# Fitting a helical minibinder to a nuclear transport factor 2 family protein

The site on this nuclear transport factor 2 family protein poses a mixed chemical problem. Tryptophans, prolines and small aliphatic side chains lie among charged residues and exposed loop backbone. A binder has to cover nonpolar surface while compensating any polar group that it strips of water.

Target sequence: MNESPTSTAMEPSAFLEPLAVYLEAFAEHDAARRGELLTRCLTADAEIWGPKRVFAGYAAISEKIAGFHKNWPECRLVLASGVNTFGNVARFAKAIVNEEGSVVASGQSVLELAPDGRISRVIPFWEALPPIPLLWPQHLAVPSSRETPNAA

Starting binder, 90 residues: MSLIQMIKRQVRRALRALQGEDEDDDDEDDELFDALDDLSPLLYSFKKQNKDFPFLDFDIFDFGVKESNYDELIKYLEDLLEYLEKIEKQ

Modelled complex:
Amino acid sequence: MNESPTSTAMEPSAFLEPLAVYLEAFAEHDAARRGELLTRCLTADAEIWGPKRVFAGYAAISEKIAGFHKNWPECRLVLASGVNTFGNVARFAKAIVNEEGSVVASGQSVLELAPDGRISRVIPFWEALPPIPLLWPQHLAVPSSRETPNAA
Amino acid sequence: MSLIQMIKRQVRRALRALQGEDEDDDDEDDELFDALDDLSPLLYSFKKQNKDFPFLDFDIFDFGVKESNYDELIKYLEDLLEYLEKIEKQ
């Protein structure tokens, strides 16, 4: 309750608790209730990064969530893993599930906490990762072929 | 809404942005990239569920690196839409 060190041993529950409220906010279609949830889990200057812009602050983030509902009708953003943590940063897997119960998108996000325990930044990534560029040096890439035991 | 219907929705959204239905250039670019961003994970999910899917993994970085290839992108999206409509009809 007193102080929460930002660069040391934050427990997974320190991330999962605000993350749960954040996911509830993503599920909330009523703008007023969504705003209340966002103030509980996000700092006032919190950022969600998008492909072309950063959504900063409660109003912009709430509008981004409304856009999600418009473009992904009857879908829910859900957790697909526990959290990988380091200092005040966590990584986790997520999914979008449609009303039929199917996973229609999968990805991971990076989440940062402020010292007060609220989320200050979410950096979402979605599958798939692009292939390694064709001109990338082969010796700096994971081998793509299976070595089979040779007849010798 | 089925995964095919969701994909078609984003393909049509991207095609509308590419084909100049909006008058303001800045707004069209935002809408295009938003649609492609939504489309990419949907295609990934579809390929995982449909091994015969003939389109290579969608890679918006390839299209972004080729800044003047909107004609190629339009053709890709049109071919994808036609394919999806065919498999819906069985």
């Amino acid at each position: 309750m007193n102080e929460s060190p930002t660069s040391t041993a934050m427990e997974p529950s320190a991330f999962l608790e605000p993350l749960a409220v954040y996911l509830e906010a993503f599920a909330e279609h009523d703008a007023a209730r969504r705003g209340e949830l966002l103030t509980r889990c996000l700092t006032a200057d919190a950022e969600i990064w998008g492909p072309k812009r950063v959504f900063a602050g409660y109003a912009a983030i709430s509008e981004k969530i409304a856009g999600f509902h418009k473009n992904w009708p009857e879908c829910r953003l859900v957790l697909a893993s526990g959290v990988n943590t380091f200092g005040n940063v966590a990584r986790f897997a997520k999914a979008i599930v449609n009303e039929e119960g199917s996973v229609v998108a999968s990805g991971q996000s990076v989440l940062e906490l402020a010292p007060d325990g609220r989320i200050s930044r979410v950096i979402p990534f979605w599958e798939a990762l692009p292939p390694i560029p064709l001109l990338w040096p082969q010796h700096l890439a994971v081998p793509s072929s299976r070595e089979t035991p040779n007849a010798a | 809404m089925s995964l095919i219907q969701m994909i078609k929705r984003q393909v049509r959204r991207a095609l509308r942005a590419l084909q100049g239905e909006d008058e303001d250039d800045d707004d069209e670019d935002d809408e295009l990239f938003d649609a492609l961003d939504d489309l990419s994970p949907l295609l990934y999910s579809f390929k995982k569920q449909n091994k015969d899917f003939p389109f290579l993994d969608f890679d918006i970085f390839d299209f972004g690196v080729k800044e003047s290839n909107y004609d190629e992108l339009i053709k890709y999206l049109e071919d994808l839409l036609e394919y999806l409509e065919k498999i819906e009809k069985q």

Every structure and effect reported here is computed, not measured.

The starting binder meets the target mainly through two helices. Helix 1 lies against the target's K70 to C75 segment and V104, while helix 2 runs from the target's P51 to R53 loop, past W72, to W126, E127 and A128. Each mutant is made from the best design so far, the incumbent, and compared with it.

## The helices at the target's K52 and N71

For the binder carrying R13Q+F33P, predicted association with the target is disfavored relative to the incumbent. Binder R13, in helix 1, only grazes target N71, while F33, in helix 2, rests against target K52. The mutant has no reliable bound structure. Proline lacks a backbone NH and tends to break helices, which makes F33P the likelier culprit, but the two mutations are not separated. The starting design stays.

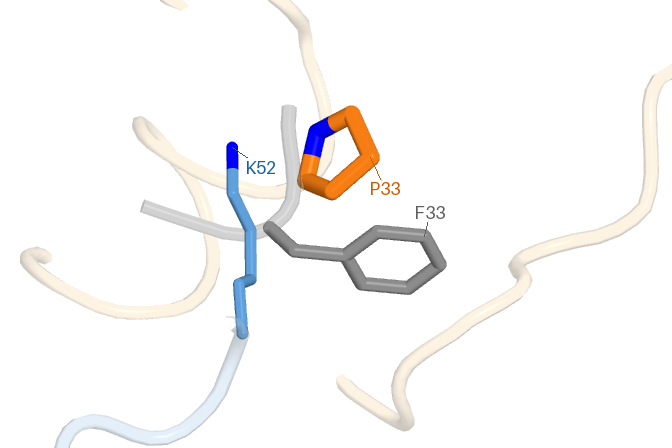
Binder mutation F33P beside target K52, with the old side chain gray, the new one orange and the target blue. Each close-up shows one of several predicted models, with close polar atoms joined by dashes; the text counts only contacts that most of the models share.

The D37Y substitution enhances predicted affinity for the target. In helix 2, the aspartate touches only target P51, whereas the tyrosine reaches both P51 and W126. Binder F33 also gains contact with target P51, although binder D38 loses its hydrogen bond to target W72. An aromatic ring plausibly suits a surface of proline and tryptophan better than a carboxylate, which is costly to dehydrate. D37Y is carried forward.

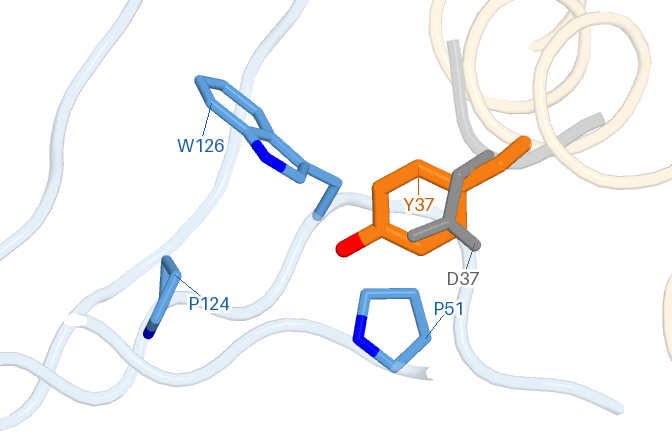
Binder mutation D37Y with target P51, P124 and W126.

## Around the target's W72 and V104

The short version for R9M+L42Q: much worse predicted binding. Binder R9, in helix 1, hydrogen-bonds to the backbone of target K70 and N71 and lies against P73. Binder L42, in helix 2, covers target W72 and V104. The mutant cannot be placed with confidence. Methionine lacks arginine's hydrogen-bond donors, and glutamine brings a polar amide to a nonpolar patch, so either or both could be responsible. Neither is kept.

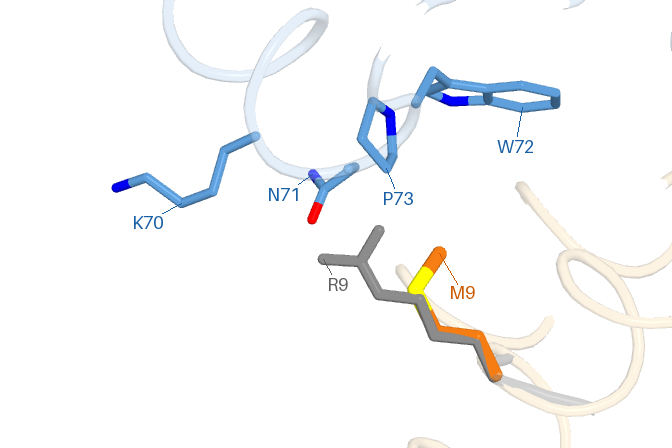
Binder mutation R9M, laid onto the earlier design's pose, with target K70, N71, W72 and P73.

The M6K mutant is predicted to associate far less readily than the incumbent. Binder M6 extends from helix 1 onto target W72, C75 and V104, and with lysine there, no dependable complex emerges. Both side chains are long and flexible, so the probable cause is the charge, which would sit among hydrophobic neighbors. The incumbent stands.

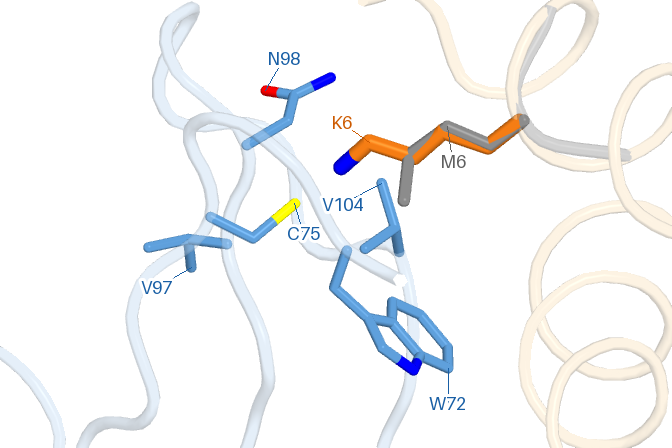
Binder mutation M6K, overlaid on the earlier design's pose, with target W72, C75, V97, N98 and V104.

For the binder carrying L42M+Q49K, modelled association is on par with the incumbent. Both positions are in helix 2. Methionine at 42 keeps leucine's contact with target W72 but loses V104. Lysine at 49 gives up glutamine's hydrogen bond to the backbone of target V103 and only brushes S102 and V103. The lost contacts seem dispensable, unless the mutations offset each other. The pair is not adopted.

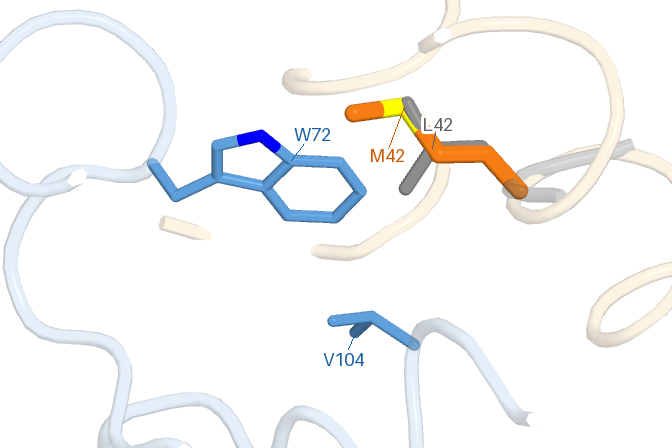
Binder mutation L42M beside target W72 and V104.

The M6I substitution improves computed affinity. Isoleucine keeps methionine's contacts with target W72 and V104 but no longer reaches C75. Elsewhere, binder R13 settles against target N71, binder D34 forms a salt bridge with target R53, and binder D38 regains its hydrogen bond to target W72. Binder S45 and Q49 lose hydrogen bonds to the target backbone at A105 and V103, respectively. Unlike lysine, isoleucine keeps this position nonpolar, and its compact shape may let the helices seat differently. M6I joins D37Y in the incumbent.

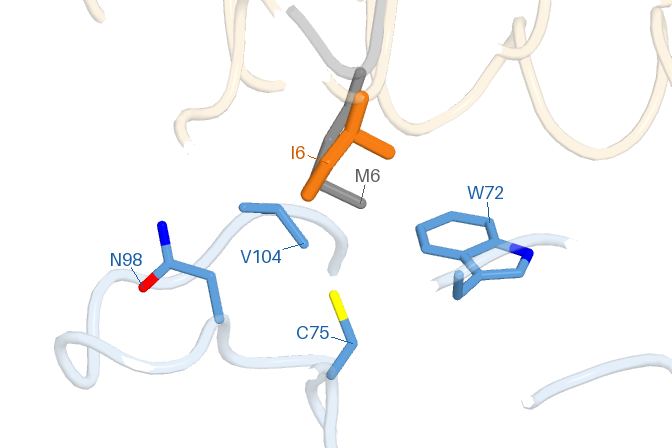
Binder mutation M6I with target W72, C75, N98 and V104.

In brief for Q10Y: binding is predicted to be far weaker. Binder Q10, in helix 1, hydrogen-bonds to the backbone of target N71, and the tyrosine mutant yields no trustworthy bound arrangement. A bulky, rigid ring probably cannot put its donor where the amide does, and it may crowd the target backbone. Q10 stays.

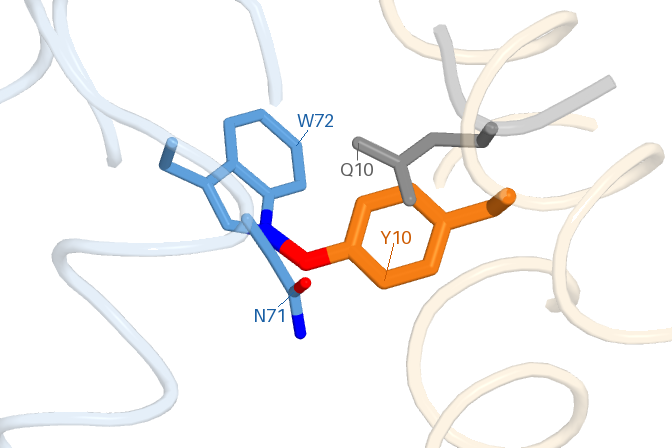
Binder mutation Q10Y beside target N71 and W72.

The L3M mutant is expected to associate about as readily as the incumbent. Near the start of helix 1, either side chain lies against target V104. Binder Q49 recovers its hydrogen bond to the backbone of target V103, while binder I6 loses contact with target V104. One flexible hydrophobic residue appears to stand in for the other, and L3 is retained.

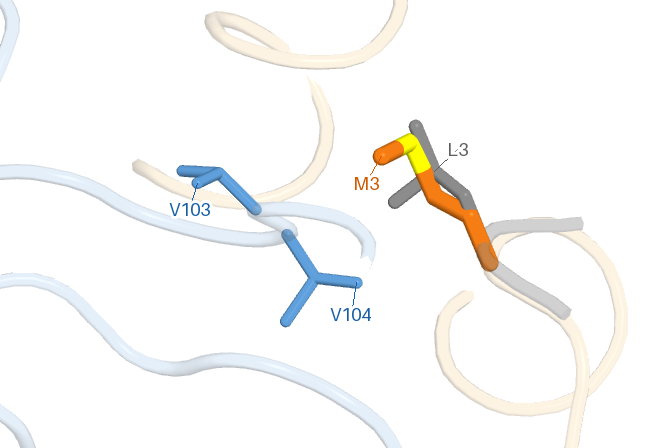
Binder mutation L3M beside target V103 and V104.

## The flanks at the target's K52 and E127

For the binder carrying D30N, predicted association matches that of the incumbent. In helix 2, the aspartate's salt bridge with target K52 becomes a hydrogen bond from asparagine to the same lysine. A neutral polar partner seems sufficient, perhaps because water screens charge pairs at the edge of an interface. D30 remains.

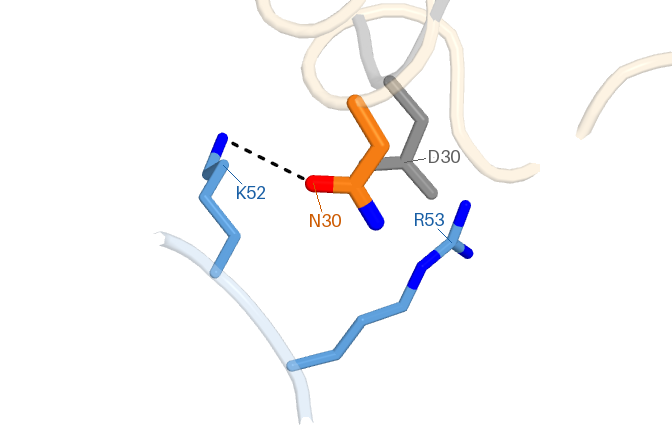
Binder mutation D30N with target K52 and R53.

The Y44F+D57P combination is neutral with respect to modelled affinity. Phenylalanine at 44, in helix 2, lies on target E127 and A128 just as tyrosine does. Binder D57, in a loop, touches target A151, whereas proline there finds no lasting partner. This suggests that neither the hydroxyl nor the loop contact matters much. Neither mutation is carried forward.

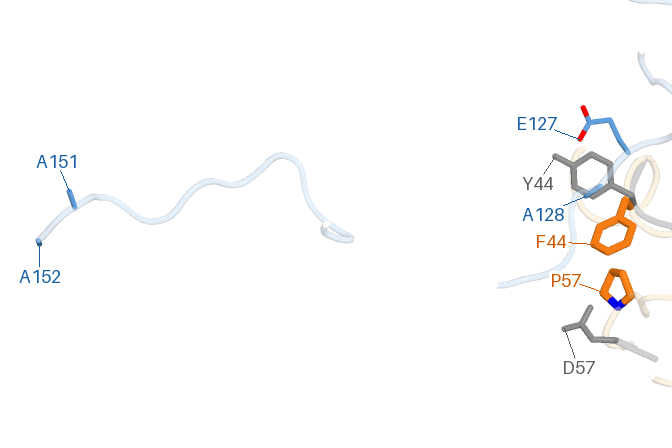
Binder mutations Y44F+D57P with target E127, A128, A151 and A152.

The short version for D57Y: no expected change in binding. The binder loop again loses its contact with target A151, and the tyrosine makes no persistent contact in its place. A151 lies near the end of the target chain, which may be too mobile to offer a ring a stable surface. The incumbent is unchanged.

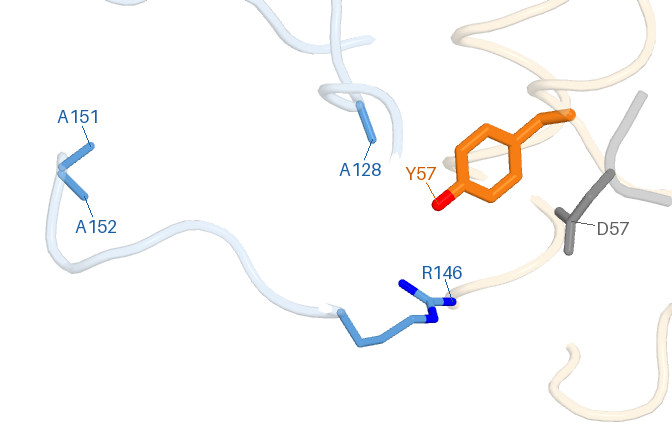
Binder mutation D57Y with target A128, R146, A151 and A152.

## From the target's K70 across to A128

The R9N mutant is computed to associate far less readily than the incumbent. Binder R9 hydrogen-bonds to the backbone of target K70 and rests on P73, but asparagine holds no stable contact with the target. It can donate hydrogen bonds, yet is presumably too short to deliver them here. This single mutation supports a role for arginine's reach, though it does not settle which half of R9M+L42Q does the damage. R9 is kept.

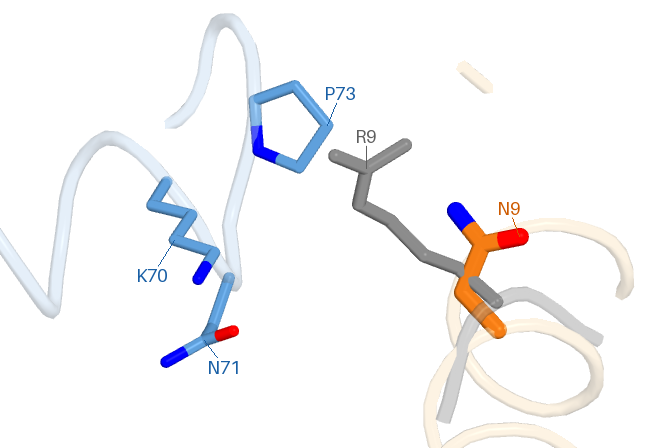
Binder mutation R9N with target K70, N71 and P73.

For the binder carrying A35L+P41I, predicted association is favored over the incumbent. Both positions lie in helix 2. Alanine at 35 has no regular target partner, and leucine only skims target N71. Proline at 41 touches target A105 and W126, whereas isoleucine spans the target's W72 and W126.

Helix 1 contacts shift as well. Binder Q10 now rests against target N71, and binder R13 hydrogen-bonds to N71 and to the backbone of target K70. Binder M1 loses a backbone hydrogen bond to target E74, and binder I6 leaves target W72 and V104. Replacing a mid-helix proline with a hydrophobic residue that touches both indole rings is a plausible source of the gain, but neither mutation is tested alone. Both are carried forward.

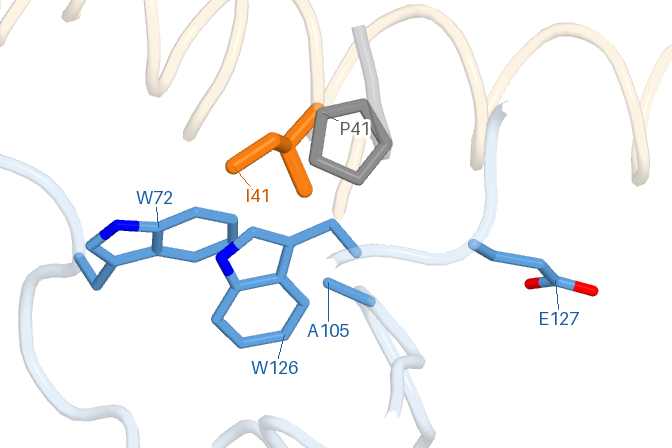
Binder mutation P41I with target W72, A105, W126 and E127.

The D38F substitution sharply reduces predicted affinity. Binder D38, in helix 2, both touches and hydrogen-bonds to target N71 and W72. Phenylalanine still touches them but cannot make those bonds. Binder Q10 also loses its hydrogen bond to the target's N71 backbone, and binder D30 and I41 lose packing with target R53 and W72, respectively. This spot appears to need a small hydrogen-bond acceptor, even though it borders a tryptophan. D38 stays.

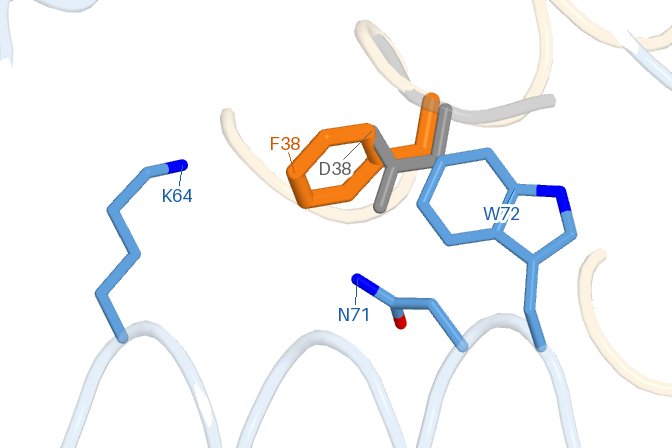
Binder mutation D38F with target K64, N71 and W72.

In brief for Y44F alone: predicted binding is about the same. Either ring lies against target E127 and A128, as in the earlier double mutant. The ring therefore seems to supply the contact, with little help from the hydroxyl. Y44 is retained.

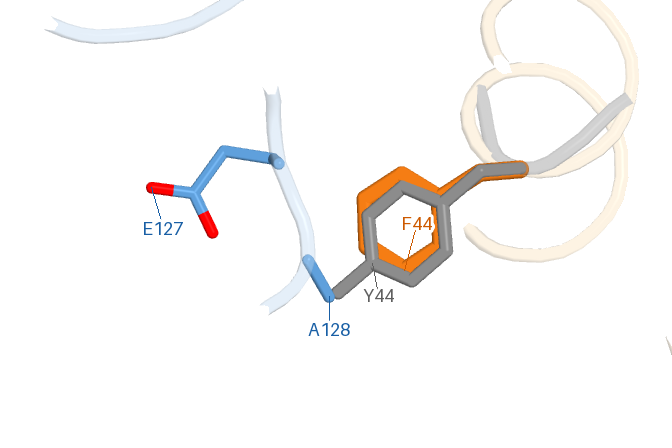
Binder mutation Y44F beside target E127 and A128.

## The whole interface

The best design overall carries M6I+A35L+D37Y+P41I. It is predicted to bind far better than the starting design, and its interface is modelled with confidence.

Final sequence: MSLIQIIKRQVRRALRALQGEDEDDDDEDDELFDLLYDLSILLYSFKKQNKDFPFLDFDIFDFGVKESNYDELIKYLEDLLEYLEKIEKQ

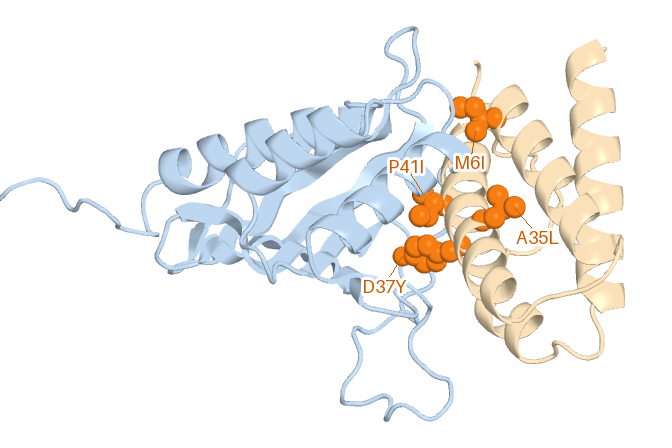
The final complex, with the target pale blue, the binder pale orange and the side chains of M6I+A35L+D37Y+P41I as orange spheres.

The predictions favor a helix 2 that covers the target's nonpolar rings. That means an aromatic residue at binder position 37 against target P51 and W126, isoleucine at 41 across target W72 and W126 (tested only together with leucine at 35), and leucine or methionine at 42 on target W72. In helix 1, they favor a hydrophobic residue at position 6, with isoleucine ahead of methionine. In the final complex that isoleucine rests on target P73.

Along the target's K70 to P73 segment, the predictions favor polar side chains of suitable length: a long arginine at binder position 9, glutamine at 10 to bond with the target backbone, and aspartate at 38 to bond with target N71 and W72. The margins look more permissive, accepting leucine or methionine at binder position 3, aspartate or asparagine at 30, tyrosine or phenylalanine at 44, and varied residues at 57.

The changes to avoid in the binder, on these predictions, are a positive charge at 6, a short side chain at 9, and bulky aromatic rings at 10 or 38. Proline at 33, methionine at 9 and glutamine at 42 are also suspect, although each appears only in a double mutant.